Researcher: The target is the anaerobic ribonucleoside-triphosphate reductase-activating protein from Bacillales.

Target sequence: MNPVATACILDIRHDSVVDGAGLRSVVFFAGCPHHCPGCHNPESWHEENGRQIDVQAIIDELLDNPLTNVTLSGGEPFSQARAAKIIATACKKAGKDIWVFTGWTKEELLEREDPDELALLFTADTLVDGRFDQNQIDTTPSFRGSTNQRILSRPFS

Starting minibinder sequence: MKVEAEQIGKNRVRVKLYLADPYRPGGFFFVDEIIVSRKELKRIIEYVIRRAKRENQLLSIELEEFGEDGLSLKIVVQPQ

Folding the sequences together gives this model.
Amino acid sequence: MNPVATACILDIRHDSVVDGAGLRSVVFFAGCPHHCPGCHNPESWHEENGRQIDVQAIIDELLDNPLTNVTLSGGEPFSQARAAKIIATACKKAGKDIWVFTGWTKEELLEREDPDELALLFTADTLVDGRFDQNQIDTTPSFRGSTNQRILSRPFS
Amino acid sequence: MKVEAEQIGKNRVRVKLYLADPYRPGGFFFVDEIIVSRKELKRIIEYVIRRAKRENQLLSIELEEFGEDGLSLKIVVQPQ
Repeated sequence: MNPVATACILDIRHDSVVDGAGLRSVVFFAGCPHHCPGCHNPESWHEENGRQIDVQAIIDELLDNPLTNVTLSGGEPFSQARAAKIIATACKKAGKDIWVFTGWTKEELLEREDPDELALLFTADTLVDGRFDQNQIDTTPSFRGSTNQRILSRPFS
Repeated sequence: MKVEAEQIGKNRVRVKLYLADPYRPGGFFFVDEIIVSRKELKRIIEYVIRRAKRENQLLSIELEEFGEDGLSLKIVVQPQ
């Protein structure tokens, strides 16, 4: 039923301390519908700036690093929810903690009722939700760019 | 990168992770502490050695036995 799943990503970055708690390996997805004014990485808006890669290859690279937990970020992970949920599920099964960054709010994702998006949402251990708002820049050392964004730990309510 | 491992039980090793401080040459800052098995520690050591070789970095390893539970290990990886 499922052919080889692929994802379009900008990069995988290892050993980050700025993309979630602890030491993290980060998948930066390519493609974002939000296009927030003042976005820190407008390159991520356009899927054509990424590269297509097998989801299993992403999983293998993430699991090769025994020091890190996993963050899904970049453009918009929920725009590739099927691929992102497969990655998150495999990494969580291997014992890794999962953070997901999104421009959607939890409430928007629930309202959309997309099965793949909901699967990704409920696999995450921590969700950083909300669009970057340059009028509310967070100058503290936090994992969010603006104070309207929320850091939500499971369970999400 | 600096990794300090200390055996704290039969199959329990405390691993402290540090990264180089970009503002203090030669300095490190603490990132995380995890408790792992001896098998997991072996994977960590192998990974760190592999990464250091791939990135052409200097690797120093200090091994010390002490006490009944008896082993600590310090691995430092730094640019050549």

Modeller: The structures and binding effects here are all model predictions, so experiments might show something different.

Researcher: Binder V31, on strand 3, rests against target V17 and L23. Assess whether V31A damages binding.

Modeller: It doesn't; predicted binding improves, and this variant becomes the incumbent. A31 only grazes target V17, G22 and L23, but binder D32 now meets G22 and L23 and hydrogen-bonds to the L23 backbone. The smaller side chain probably lets the strand settle closer.

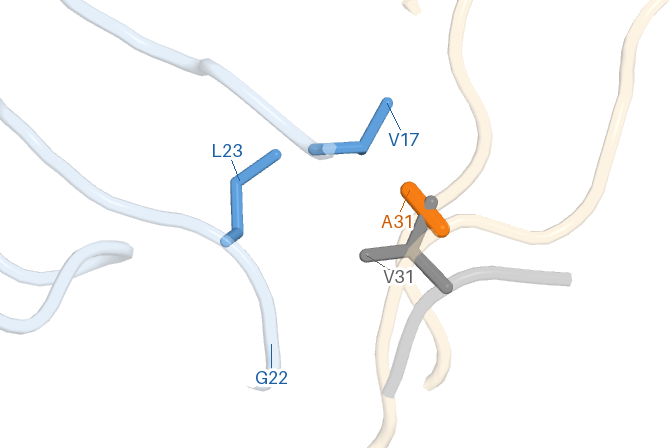
V31A beside target V17, G22 and L23, with the old side chain gray, the new one orange and target residues blue. Throughout, dashed lines are the polar contacts of just the one model drawn; the discussion ignores those that don't recur across predictions.

Researcher: Binder D32 now has that backbone bond and touches target G22 and L23. Does D32V sacrifice binding strength?

Modeller: No, predicted strength is preserved, and the incumbent stays. V32 keeps only the contact with target L23. New contacts may compensate: binder L17 reaches target L23 and binder R43 reaches target P66, while binder L19 shifts from target L23 to D15.

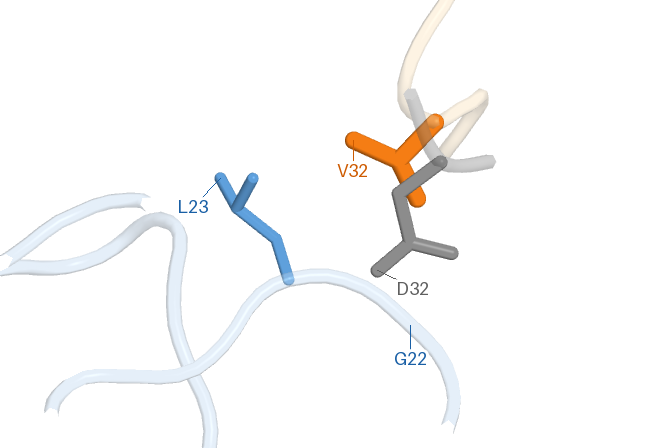
D32V with target G22 and L23.

Researcher: Binder L19, on strand 2, lies against target L23. Imagine the incumbent with only L19A changed. How would its affinity compare?

Modeller: It is predicted to be lower. A19 just brushes target V17. Binder L17 and A31 pick up target L23, but binder D32 loses its contact and hydrogen bond there. Leucine's bulk seems to support this arrangement.

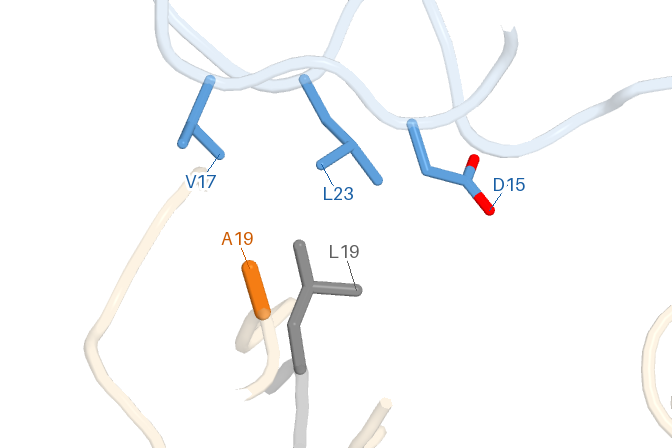
L19A with target D15, V17 and L23.

Researcher: On helix 1, binder I44 sits against target P66 and L67. Does I44M reduce affinity?

Modeller: No, it raises computed affinity and is carried forward. M44 keeps both contacts, and binder V48 now reaches target L67. Flexible, unbranched methionine may fit this hydrophobic loop more snugly.

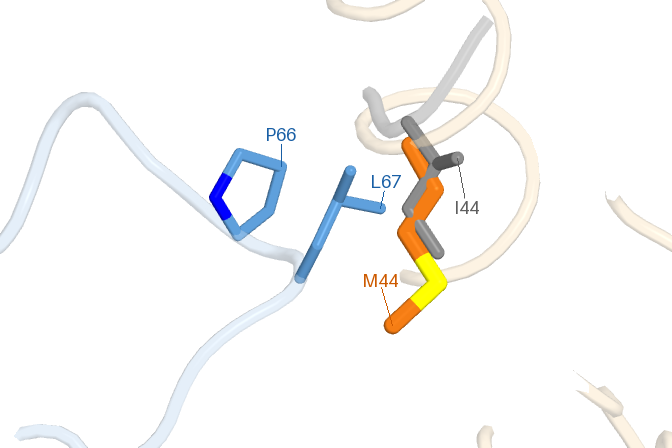
I44M with target P66 and L67.

Researcher: Given that contact between binder V48 and target L67, pick the word for the V48E variant's binding: stronger or weaker?

Modeller: Weaker, in the prediction. E48 hardly reaches target L67, although binder M1 gains target D15 and L23. A charged carboxylate is probably a poor partner for leucine.

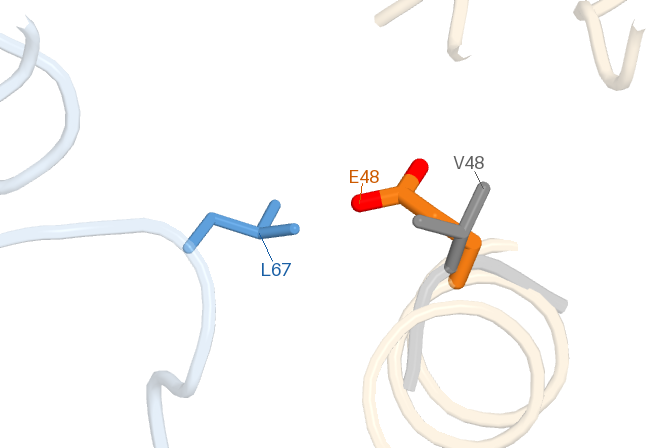
V48E with target L67.

Researcher: Binder M44 covers target P66 and L67. Assess whether M44S damages binding.

Modeller: It does; modelled binding suffers. S44 only skims those residues, and binder V48 loses target L67. Serine is likely too short and polar to fill the space.

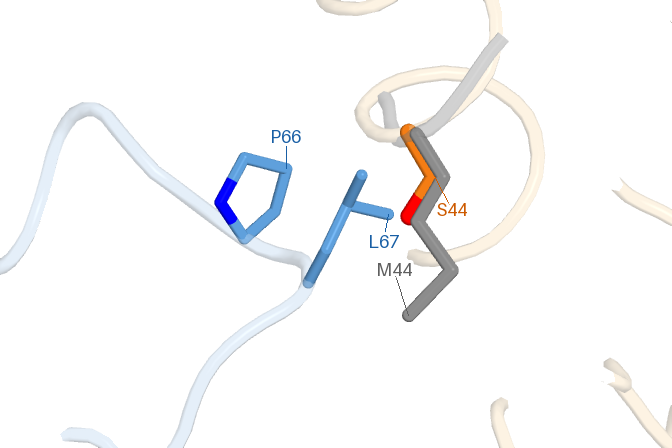
M44S with target P66 and L67.

Researcher: Does M44R, at the same binder position facing target P66 and L67, sacrifice strength?

Modeller: Yes, predicted strength falls. R44 touches both and even hydrogen-bonds to the target P66 backbone. The cost of placing a charge against nonpolar side chains may outweigh that bond.

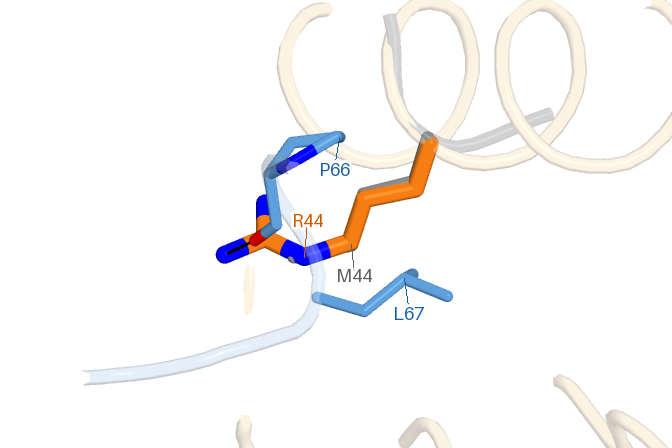
M44R with target P66 and L67.

Researcher: Imagine M44Y instead, again replacing the binder methionine that lies on target P66 and L67. How would affinity compare?

Modeller: It is expected to be far lower. The variant cannot be placed reliably on the target, so there are no contacts to interpret. A rigid aromatic ring may simply not fit where methionine does.

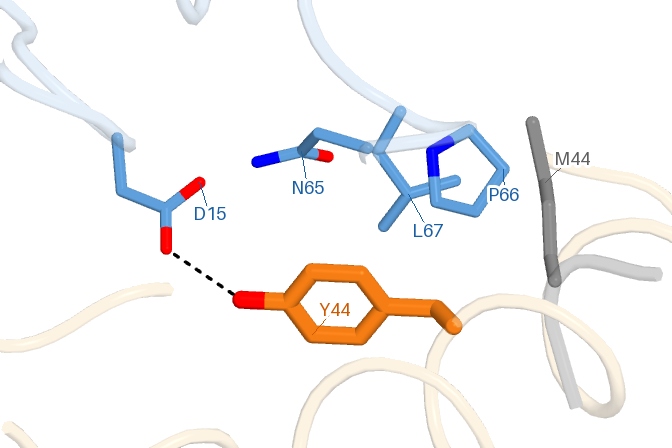
M44Y with target D15, N65, P66 and L67.

Researcher: Binder F29, on strand 3, leans on target V17. Does F29D reduce affinity?

Modeller: No, computed affinity is about the same, and the incumbent keeps F29. D29 makes no lasting target contact, while binder L17 gains target L23. The contact with target V17 appears minor or replaceable.

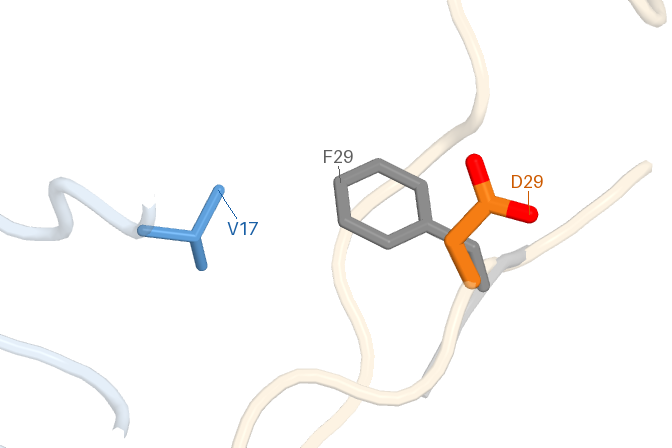
F29D with target V17.

Researcher: V48A trims the binder valine that touches target L67. Is binding stronger or weaker?

Modeller: Predicted binding is weaker. A48 has no stable hold on the target. Together with V48E, this suggests the position needs enough nonpolar bulk to reach target L67.

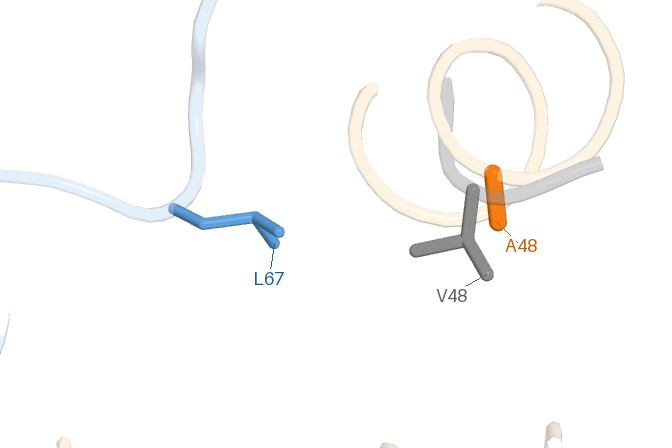
V48A with target L67.

Researcher: Binder I34, on strand 3, has no consistent target contact. Assess whether I34K damages binding.

Modeller: It doesn't; modelled binding improves, and the mutation joins the incumbent. K34 hydrogen-bonds to the backbone of target L67. Lysine's long chain and terminal amine probably reach a carbonyl that isoleucine cannot use.

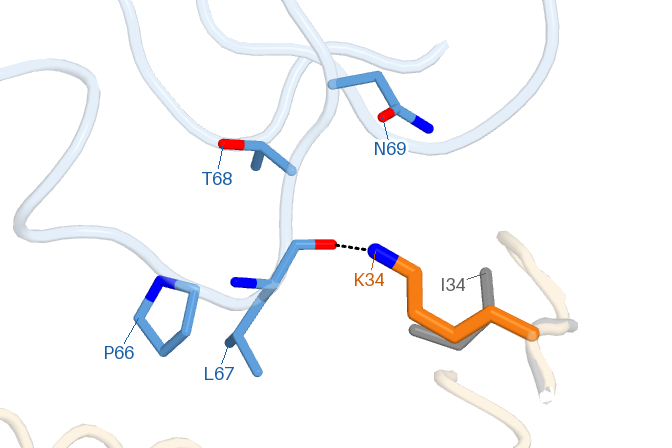
I34K with target P66, L67, T68 and N69.

Researcher: In this incumbent, binder R43 on helix 1 touches target P66 and hydrogen-bonds to the target L63 backbone. Does R43M sacrifice strength?

Modeller: No, predicted strength holds, and the incumbent is unchanged. M43 loses the bond and only grazes target P66, so those interactions seem to add little. Water may satisfy that backbone about as well as arginine does.

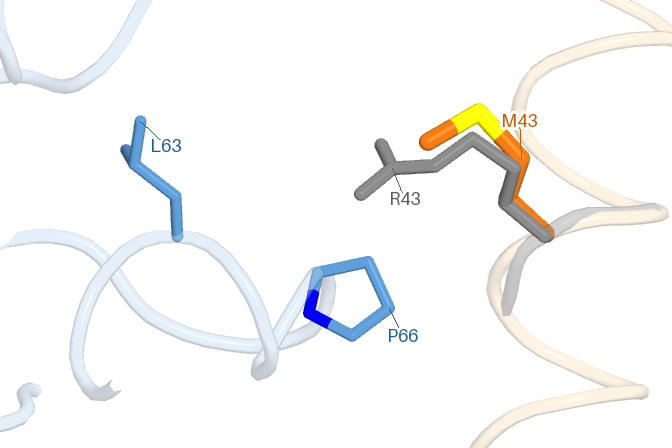
R43M with target L63 and P66.

Researcher: Imagine a variant differing only by L19F, enlarging the binder leucine that meets target L23. How would affinity compare?

Modeller: It is computed to be lower. F19 keeps target L23 and adds D15, so the contacts alone don't explain the drop. Since alanine also fares worse, leucine's size and shape may suit this spot.

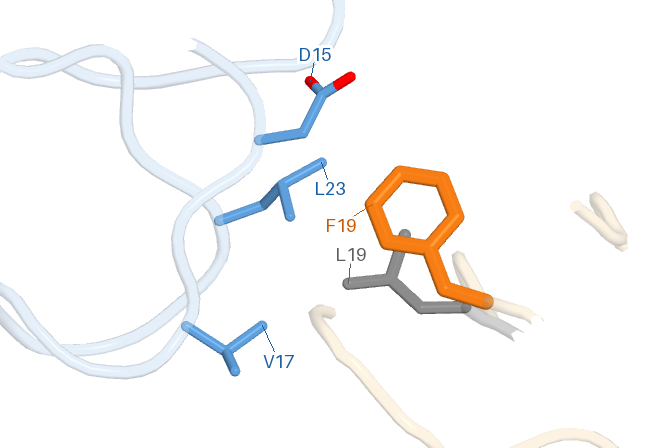
L19F with target D15, V17 and L23.

Researcher: Binder E62, on strand 4, has no regular partner on the target. Does E62H reduce affinity?

Modeller: No, it leaves predicted affinity about as is, and it isn't carried forward. H62 finds no partner either, presumably because it lies outside the interface.

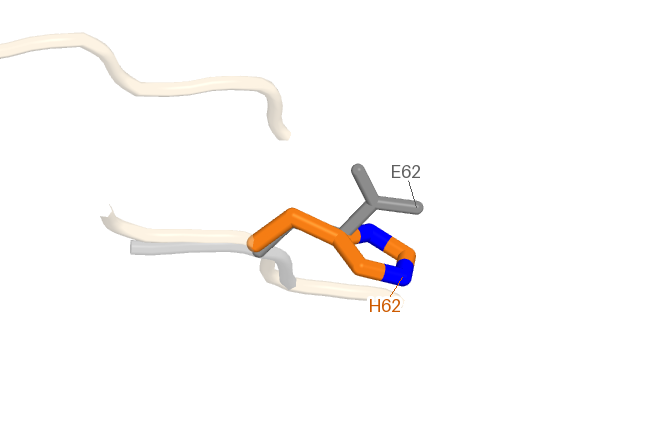
E62H, with no target residue near enough to be drawn.

Researcher: Binder D32 still touches target G22 and L23 and bonds to the L23 backbone. Pick the word for the D32F variant's binding: stronger or weaker?

Modeller: Far weaker, by prediction. F32 lies against target L23 and L67 without that bond, and binder K34 and V48 both lose their hold on L67. The ring probably crowds the loop they engage.

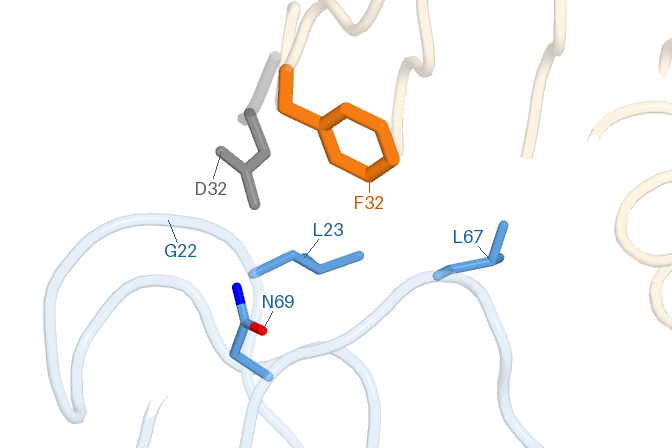
D32F with target G22, L23, L67 and N69.

Researcher: Assess whether D32K, replacing the same binder aspartate beside target G22 and L23, damages binding.

Modeller: It does; modelled binding suffers badly. K32 leaves those residues and bonds to the target L67 backbone, while binder K34 and V48 again lose L67. Valine is tolerated here on an earlier incumbent, so the likely trouble is a large side chain intruding on that loop, more than the loss of aspartate's bond.

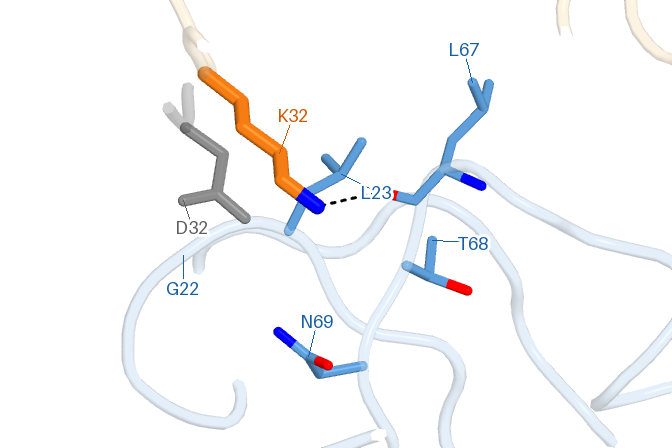
D32K with target G22, L23, L67, T68 and N69.

Researcher: Binder Y47, on helix 1, spans target D64, N65, P66 and L67 and hydrogen-bonds to N65. Does Y47L sacrifice strength?

Modeller: Yes, predicted strength drops. L47 still touches target N65, P66 and L67 but loses D64 and the hydrogen bond. Tyrosine's broad ring and hydroxyl probably suit this partly polar stretch better.

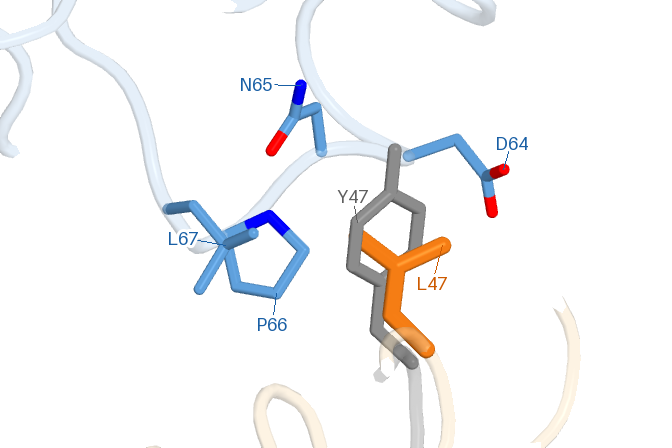
Y47L with target D64, N65, P66 and L67.

Researcher: Which design ranks best overall?

Modeller: The incumbent carrying V31A, I44M and I34K. It is predicted to bind far better than the start, with a confidently modelled interface.

Final sequence: MKVEAEQIGKNRVRVKLYLADPYRPGGFFFADEKIVSRKELKRMIEYVIRRAKRENQLLSIELEEFGEDGLSLKIVVQPQ

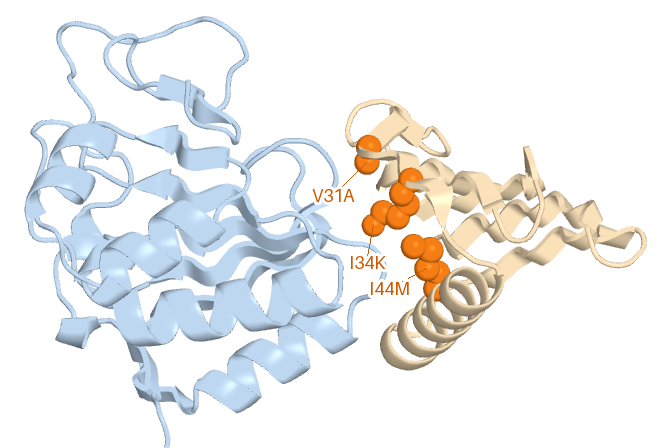
The whole final complex, with the target pale blue, the binder pale orange and the side chains changed by V31A, I44M and I34K as orange spheres.

Researcher: What does this target want from a binder?

Modeller: The predictions favor close nonpolar packing around target P66 and L67, supported by hydrogen bonds. On the binder, that means flexible methionine at 44, valine at 48, tyrosine at 47 bonding to target N65, and lysine at 34 reaching the target L67 backbone. Near target G22 and L23, they favor leucine at binder position 19, a small alanine at 31 and a compact residue such as aspartate at 32.

Binder M1 and L17 also touch target L67, and binder R50 and R51 form salt bridges with target D64 and D15 respectively, though no variant tests their worth. Binder positions 29, 43 and 62 each tolerate the one mutation tried.

The predictions argue against a short polar, charged or aromatic residue at binder position 44, shrinking or charging 48, resizing 19, trading tyrosine for leucine at 47, and large side chains at 32. They also warn that a new hydrogen bond may not pay if it puts a charge against the hydrophobic patch or displaces a neighbor's contacts.